# Reshaping a minibinder for a CBS domain protein

The target is a CBS domain-containing protein from Bacillota, and the binder is an 89-residue helical miniprotein. Every structure and outcome here comes from computer prediction rather than measurement.

Target sequence: MARNLNEIMTSDVVTIKESQTVQEAAALMSEYNIGSLPVVNNNGEIVGIITDRDITLRTTAQGEHPQTLVSEVMTAQQIVSGTPNMDVHEAADLMAKHQIRRLPVVENGQIVGMVALGDLATENIYANEAGEALQSISTPSAPQQ

Starting design: MSERQKRVAKAVEKYVRLGRLFVEDTEGRVDPEIVLNFVLSYLRREMGGKDPLFKKIEEAGAEVVREGLSPSEALEEFRRRSLSLVEAE

Predicted structure:
């Protein structure tokens, strides 16, 4: 049973640099089918978060800003993040409070992982398979092969 | 309502909201039982698994799963029944 984010996080994190363009950010989001990217500086330190909503709101009326920098669009203050030793339930509370679907995991200013809501749900499903209440009504039939 | 009832009602709202984010993140392709199990796991931590009110809420979740609703509809129905149970305490 996982207790900490370092046990469930994805360590191969897609990031973008603050000096790259919004166009490049949108391309990465499309390529990886993700709605947000951690923004890093040249030292790999997290400096912000950019979302597809940020991009949409910034560029909707113009369409003439291909060179707009990520640093101009990103959310840089009060970055919501976890740590590798953070308890998975604490992370879920944090994500619920801030209404975020993906939590960057940061250690010493460096992004070291990413946790999605699906990662948290999968861990709870395994814990609940050993638990009591919904197991009798939710146990799937063995799949046919 | 008592302070306990208010705390539980707030927890229900919080974790149902998390469940909605999960449904949205999966584009509605998650089974209702997976979503409700997800929500119930956090309610269990908040209330304790042996709490009589939690057990009633858990039973309501089981009933909702059997009703064949979409994930979003199941979450909303679960929310309604859970809050009704909290109020009845």
């Amino acid at each position: 049973m996982a207790r900490n984010l370092n046990e469930i996080m994805t360590s191969d994190v897609v990031t973008i640099k603050e000096s790259q363009t919004v166009q490049e950010a949108a391309a990465l989001m499309s390529e990886y089918n993700i709605g947000s990217l951690p923004v890093v500086n040249n030292n790999g330190e997290i400096v912000g978060i950019i979302t597809d909503r940020d991009i949409t709101l910034r560029t909707t009326a113009q369409g003439e800003h291909p060179q707009t920098l990520v640093s101009e669009v990103m959310t840089a203050q009060q970055i919501v993040s976890g740590t590798p030793n953070m308890d998975v339930h604490e992370a879920a509370d944090l994500m619920a409070k801030h209404q975020i679907r993906r939590l960057p995991v940061v250690e010493n200013g460096q992004i070291v992982g990413m946790v999605a809501l699906g990662d948290l749900a999968t861990e709870n499903i395994y814990a609940n398979e050993a638990g009591e209440a919904l197991q009798s009504i939710s146990t799937p039939s063995a799949p046919q092969q | 309502m008592s302070e306990r009832q208010k705390r539980v009602a707030k927890a229900v709202e919080k974790y149902v909201r998390l469940g909605r984010l999960f449904v949205e993140d999966t584009e509605g392709r998650v089974d209702p039982e997976i979503v409700l199990n997800f929500v119930l796991s956090y309610l269990r931590r908040e209330m304790g698994g042996k709490d009589p009110l939690f057990k009633k809420i858990e039973e309501a979740g089981a009933e909702v799963v059997r009703e064949g609703l979409s994930p979003s509809e199941a979450l909303e129905e679960f929310r309604r029944r859970s809050l009704s149970l909290v109020e009845a305490e």

The binder rests on two helices. From helix 1, Leu18 and Phe22 cover a nonpolar patch formed by target Ala96, Leu117, Gly118 and Ala121. Lys14 and Tyr15 engage target Asp93, while Glu24 and Asp25 pair with target Arg101 and Arg102. From helix 2, Phe38 lies on target Leu120 and Ala121, and Tyr42 and Arg45 meet target His89.

Each candidate changes the current lead, initially this design, and is compared with it.

## 1. Asp25→Tyr and Glu33→Ala

In a word, the prediction for this pair is worse. Binder Asp25 had lain against target Arg101 and formed a salt bridge with Arg102, whereas Glu33 had no stable partner. The candidate has no reliable placement. Losing a negative charge beside two arginines may contribute.

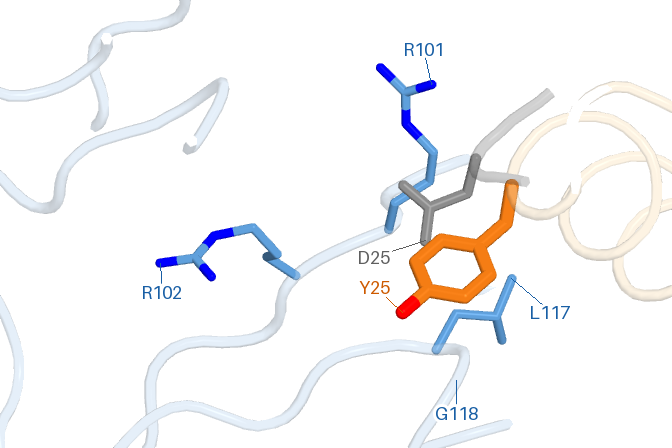
Asp25→Tyr near target Arg101 and Arg102, with the old side chain gray, the new one orange and target residues blue. Here and below, any dashes link polar atoms that lie close in one sampled model; some don't hold up in repeat predictions, and the text doesn't count them.

## 2. Leu18→Glu, Glu33→Tyr and Asn37→Glu

With these changes in place, predicted binding falls, and docking becomes uncertain. Binder Leu18 had covered target Ala96 and Leu117, a nonpolar spot where burying a charge would probably be costly. The other two positions had little contact, but their effects cannot be separated.

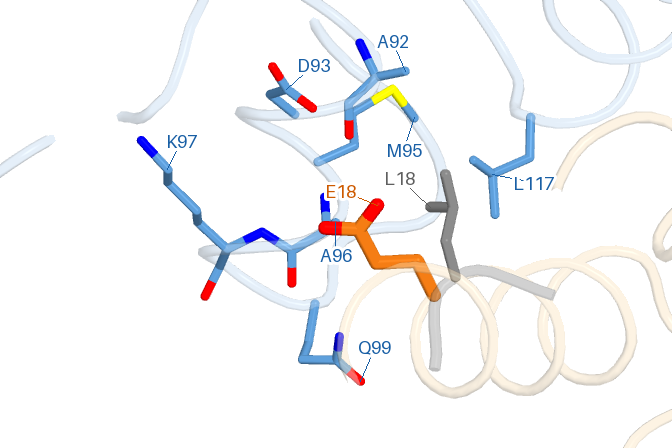
Leu18→Glu, overlaid on the earlier design's pose, near target Ala96 and Leu117.

## 3. Glu33→Tyr and Asn37→Trp

Put simply, this pair is predicted to make the binder stick less tightly. It finds no dependable pose. Of these two helix 2 residues, only Asn37 had even grazed the target, at Ser138, so lost contacts do not explain the result.

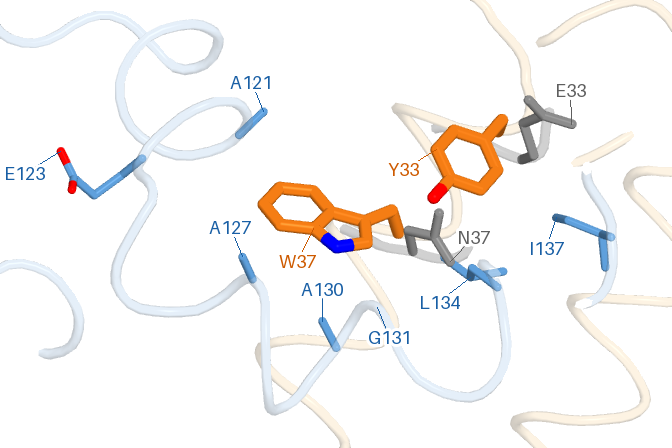
Asn37→Trp and Glu33→Tyr near target Ala130, Leu134 and Ile137.

## 4. Lys14→Pro, Leu18→Trp and Phe22→His

Predicted affinity for this variant goes down, with no convincing complex. Binder Lys14 had paired with target Asp93, and Leu18 and Phe22 had flanked target Leu117. Proline disrupts helices, tryptophan needs room, and histidine is more polar than phenylalanine; any could be responsible.

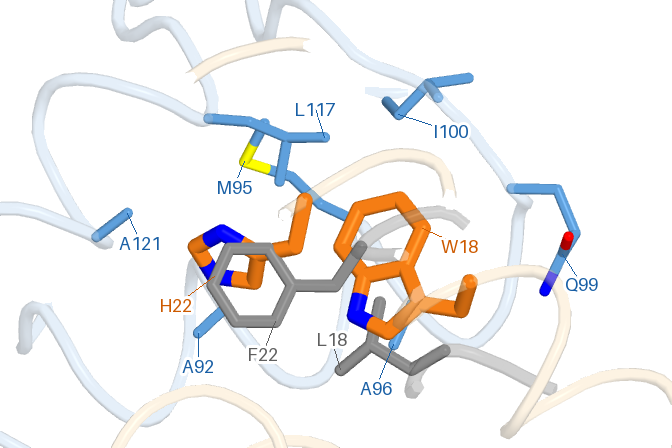
Leu18→Trp and Phe22→His near target Ala96, Leu117 and Ala121.

## 5. Tyr15→Trp, Glu33→Ser and Arg45→Val

The computed verdict on this trio is far better. Binder Tyr15 had hydrogen-bonded to target Asp93, while tryptophan spreads across Ala92, Asp93 and Ala96. Val45 still touches target His89 but gives up arginine's hydrogen bond there and its salt bridge to Asp87. Position 33 remains without a steady partner.

The binder shifts, and its Ile34 leaves target Ile125. Broader nonpolar packing may outweigh the lost polar bonds, though no change is isolated. All three enter the current lead.

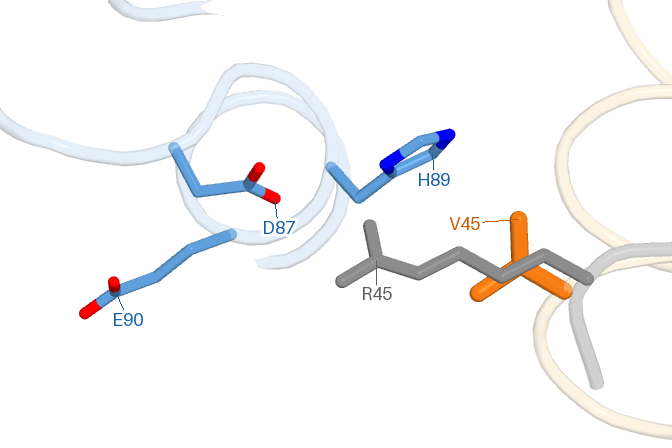
Arg45→Val near target Asp87, His89 and Glu90.

## 6. Trp15→Tyr and Phe22→Leu

With these two in place, predicted binding falls sharply, and the pose is unresolved. Binder Trp15 had covered target Ala92 and Ala96, and Phe22 had covered Leu117, Gly118 and Ala121. Both replacements are smaller and may leave these shallow surfaces underfilled.

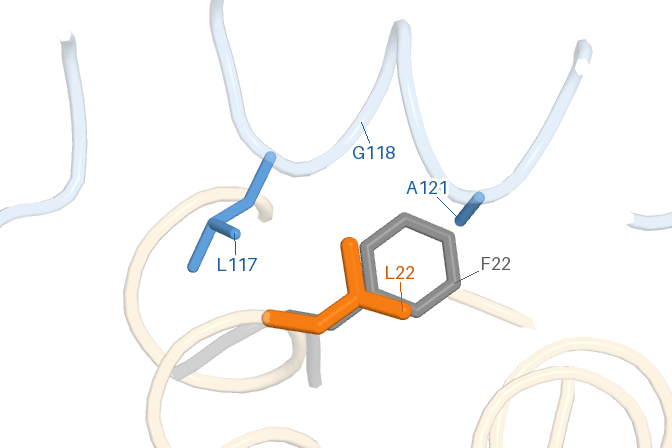
Phe22→Leu near target Leu117, Gly118 and Ala121.

## 7. Glu58→Met

This change is expected to make the binder stick more tightly. On helix 3, glutamate had no lasting contact. Methionine reaches target Ile125 and Tyr126, with a backbone hydrogen bond to the latter.

As the pose adjusts, binder Leu21 gains target Ile100 and Arg101, and binder Tyr42 hydrogen-bonds to the backbone of target Leu120. A flexible nonpolar chain plausibly suits this hydrophobic edge. Met58 joins the current lead.

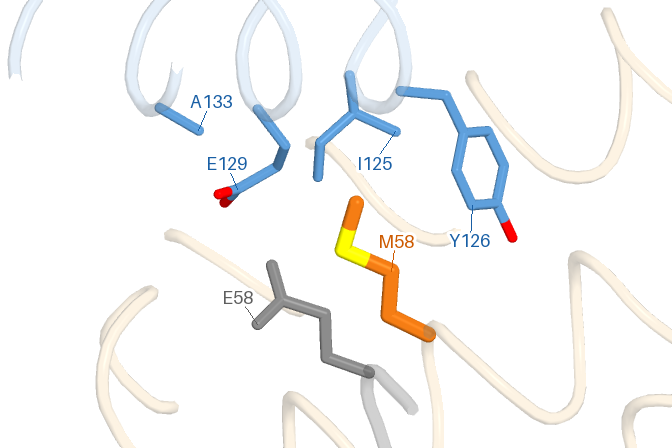
Glu58→Met near target Ile125, Tyr126 and Ala133.

## 8. Leu21→Ser, Tyr42→Leu and Gly49→Asn

Predicted affinity drops for this candidate. Binder Leu21 had nestled against target Gln99, Ile100, Arg101 and Leu117; serine only brushes the last two. Leu42 keeps target His89 and Ala92, trading Leu120 for a backbone hydrogen bond with His89. In a binder loop, Asn49 turns a faint contact with target Glu129 into a hydrogen bond.

The pose moves, and binder Arg17 loses target Gln99. Thinner packing around position 21 is a plausible cause.

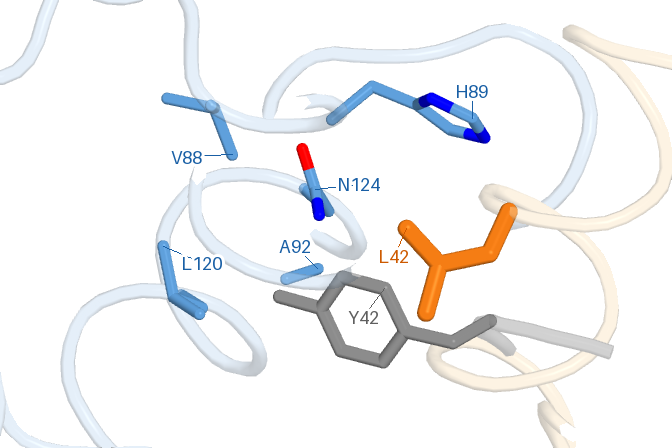
Tyr42→Leu near target His89, Ala92 and Leu120.

## 9. Leu18→Ile

Summed up briefly, the prediction is far worse. Binder Leu18 had touched target Ala92, Met95, Ala96 and Leu117, but isoleucine retains only the last two. The two are equal in size, so shape seems decisive: isoleucine branches nearer the backbone and apparently cannot fill the same hollow.

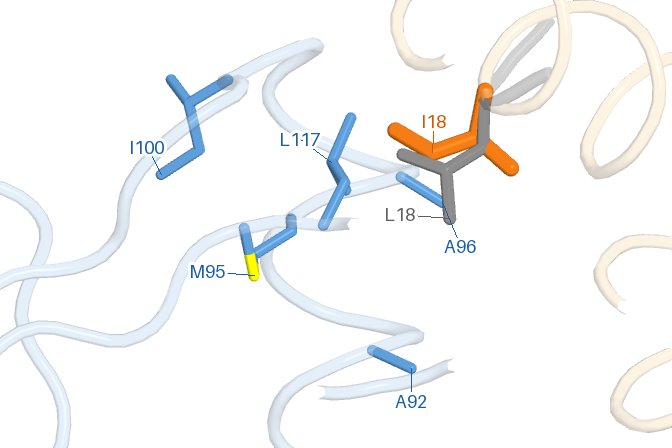
Leu18→Ile near target Ala92, Met95, Ala96 and Leu117.

## 10. Ile34→Phe and Tyr42→Leu

With this pair in place, predicted binding rises. Binder Ile34 had no steady contact, whereas phenylalanine reaches target Ala121 and Ile125. Leu42 makes the same trade as in candidate 8. The binder resettles, bringing its Asn37, Ser41 and Glu46 against target Ile137, Asn124 and His89, respectively.

The ring may fill a nonpolar gap, although neither change is tested alone. Both pass into the current lead.

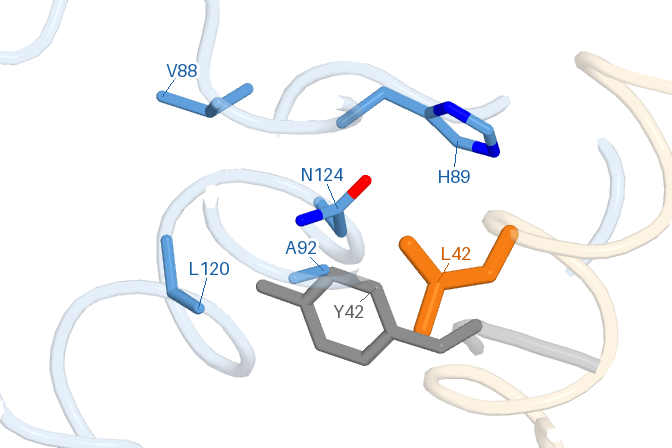
Tyr42→Leu beside target Val88, His89, Ala92 and Asn124.

## 11. Glu24→Asp

Put simply, the modelled binder sticks about as before. Its shorter acid only skims target Arg101, where glutamate formed a salt bridge, and binder Asn37 loses target Ile137. That bridge appears dispensable, perhaps because binder Asp25 also engages Arg101. The current lead keeps Glu24.

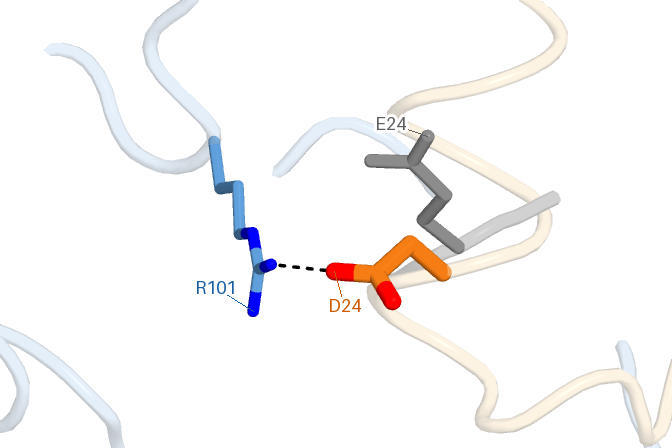
Glu24→Asp beside target Arg101.

## 12. Phe38→Tyr and Phe54→Arg

Predicted affinity for this variant declines. Binder Tyr38 retains phenylalanine's contacts with target Leu120, Ala121 and Asn124, and position 54 on helix 3 has no regular partner either way. Binder Ser41, however, loses packing on target Asn124, and Leu42 on Ala92. A poorly accommodated hydroxyl or a disturbed binder core could be responsible.

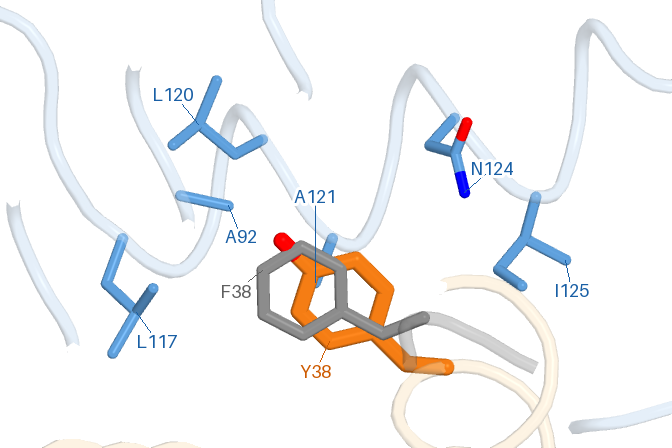
Phe38→Tyr near target Leu120, Ala121 and Asn124.

## 13. Phe22→Ile, Asn37→Ser and Ser41→Val

The predicted result is far worse, with no trustworthy docking. Binder Phe22 had lain over target Gly118, Asn37 against Ile125, Leu134 and Ile137, and Ser41 had hydrogen-bonded to Asn124. Isoleucine lacks the flat ring and valine the hydroxyl, so several losses may combine.

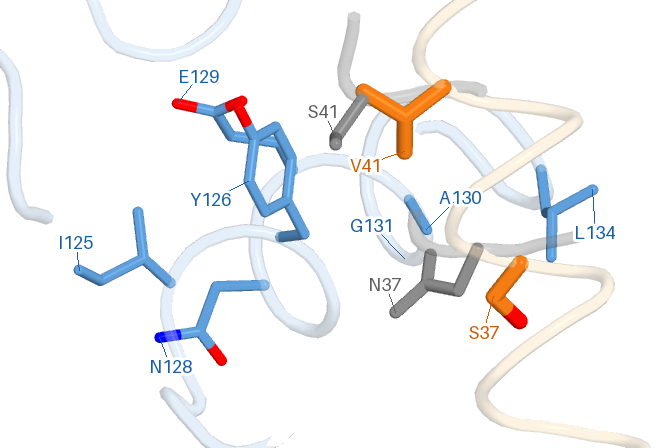
Asn37→Ser and Ser41→Val near target Ile125, Asn128 and Leu134.

## 14. Ser33→Phe, Leu36→Phe and Glu59→Gln

With these three in place, modelled binding weakens. The positions previously made little or no contact. Binder Phe33 now meets target Leu134 and Gln135, Phe36 grazes Leu134, and Gln59 stays clear. The pose shifts, pulling binder Phe34 and Asn37 off target Ile125, and Asn37 off Ile137. Added bulk may displace more useful packing.

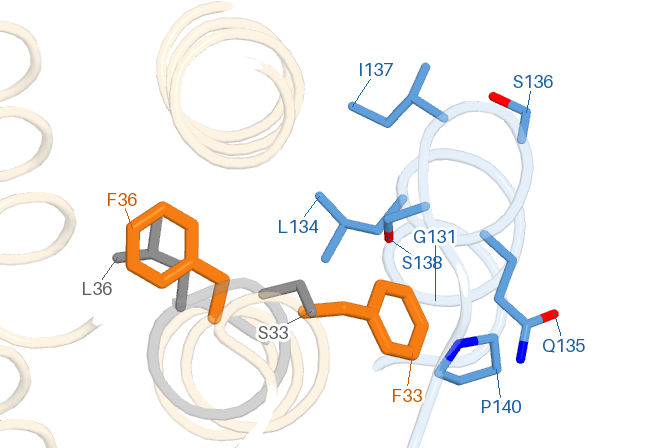
Ser33→Phe and Leu36→Phe near target Leu134, Gln135 and Ile137.

## 15. Arg44→Gln

This change leaves the binder's predicted grip much as it was. Arginine only brushed target Asn128 and Glu129, and glutamine similarly brushes Asn128 and Ala130, suggesting the charge matters little. Elsewhere, the binder gains contacts with target Ser141 and Pro143, while its Asn37 loses Ile137. Arg44 stays.

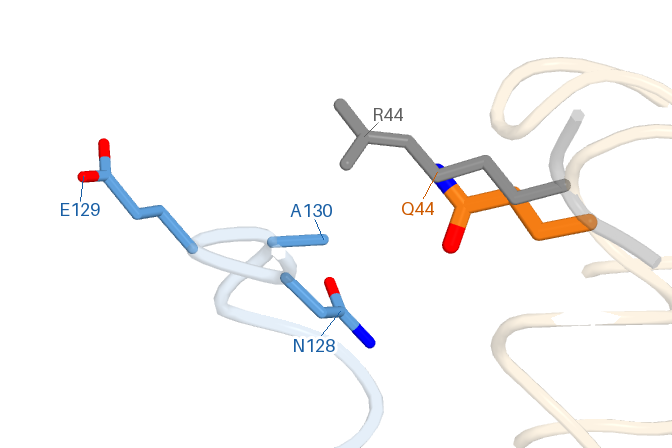
Arg44→Gln near target Asn128, Glu129 and Ala130.

## 16. Ala62→Glu

Predicted affinity for this variant stays about the same. On helix 3, alanine had no consistent contact, while glutamate reaches target Ile137. A charged chain probably gains little against this nonpolar residue, and the change is not kept.

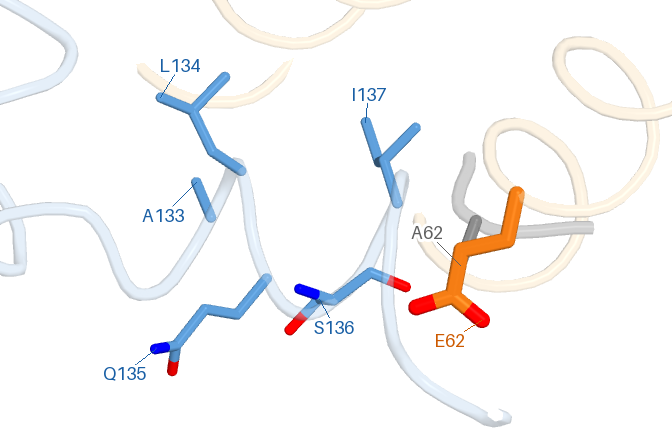
Ala62→Glu near target Leu134 and Ile137.

## 17. Leu21→Phe, Glu46→Gln and Arg66→Gln

In short, the forecast is far worse, and the binder's position is uncertain. Its Leu21 had fitted between the target's Gln99–Arg101 loop and Leu117, where a ring may be too bulky. Binder Glu46 had touched target His89, and Arg66 had no steady partner. Removing Glu46's charge near target Asp93 might help in principle, but any benefit is hidden here.

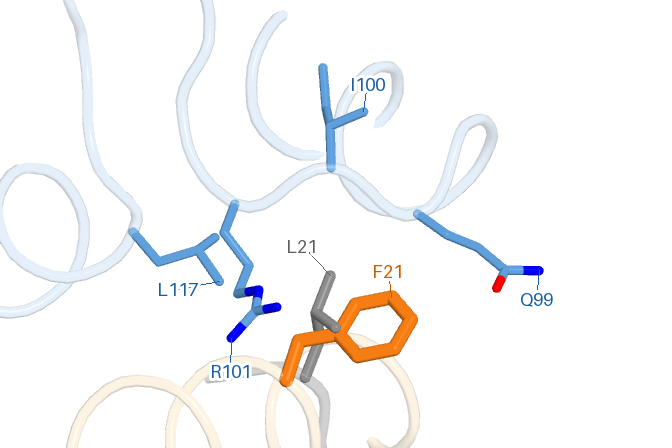
Leu21→Phe near target Gln99, Ile100, Arg101 and Leu117.

## 18. Asn37→Ala and Leu40→Val

With both in place, predicted binding stays level. Binder Ala37 keeps target Ile125 and Leu134, exchanging Ile137 for Gly131 and Gln135. Val40, like leucine, touches target Leu134. Binder Phe38, Ser41 and Arg44 pick up nearby contacts, so this region seems able to accommodate smaller residues. The current lead is unchanged.

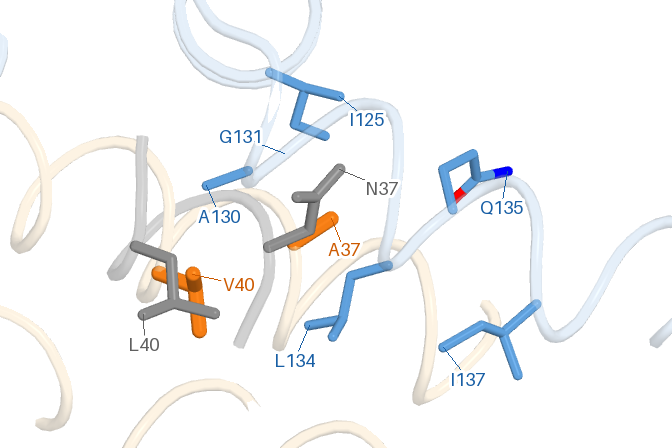
Asn37→Ala and Leu40→Val near target Ile125, Gly131 and Leu134.

## 19. Leu40→Val

On its own, this change is expected to leave the binder sticking about as tightly. The shorter side chain loses steady contact with target Leu134, which suggests that contact contributes little. Leu40 is retained.

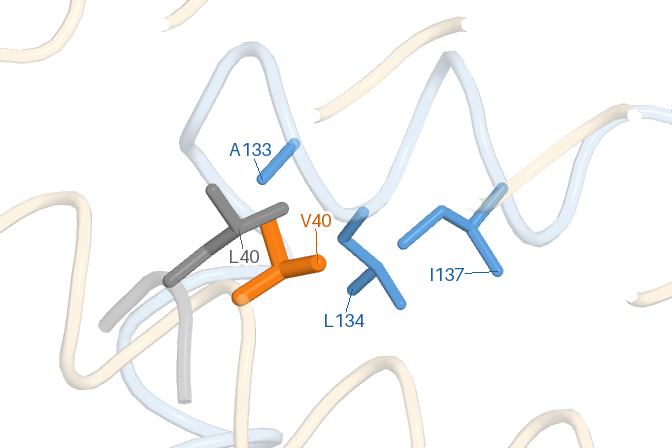
Leu40→Val near target Ala133, Leu134 and Ile137.

## The resulting design

Candidate 10 is the overall best, predicted to bind far better than the start and with a confidently modelled interface. It carries Tyr15→Trp, Glu33→Ser, Ile34→Phe, Tyr42→Leu, Arg45→Val and Glu58→Met, with Met58 now resting on target Ala133.

Final sequence: MSERQKRVAKAVEKWVRLGRLFVEDTEGRVDPSFVLNFVLSLLRVEMGGKDPLFKKIMEAGAEVVREGLSPSEALEEFRRRSLSLVEAE

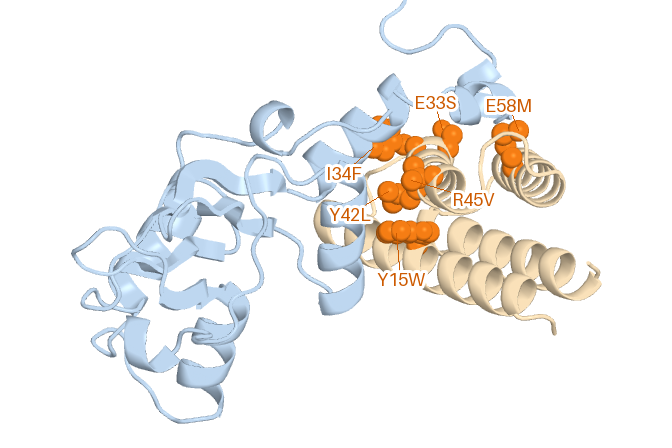
The final complex, with the target pale blue, the binder pale orange and side chains differing from the start as orange spheres.

## What this target wants

The predictions favor closely fitted nonpolar side chains across the target's helices. The clearest evidence is for binder Leu18, against target Ala92, Met95, Ala96 and Leu117, and for methionine at binder position 58.

Grouped changes also favor, less certainly, binder Trp15 over target Ala92 and Ala96, Leu21 beside Ile100, Phe22 over Gly118, Phe34 on Ile125 and Phe38 on Leu120. Binder Leu42 and Val45 suit the area around target His89.

At the rim, the favored design pairs binder Lys14 with target Asp93, Asp25 with Arg101, and Ser41 with Asn124. Binder positions 24, 40, 44 and 62 tolerate the substitutions tried.

The predictions discourage replacing binder Leu18, even with isoleucine. They also caution against removing the ring of Phe22, resizing Leu21 or putting aromatics at position 33, though those changes were only tried in combination. Extra contacts appear worthwhile only when they preserve the central fit.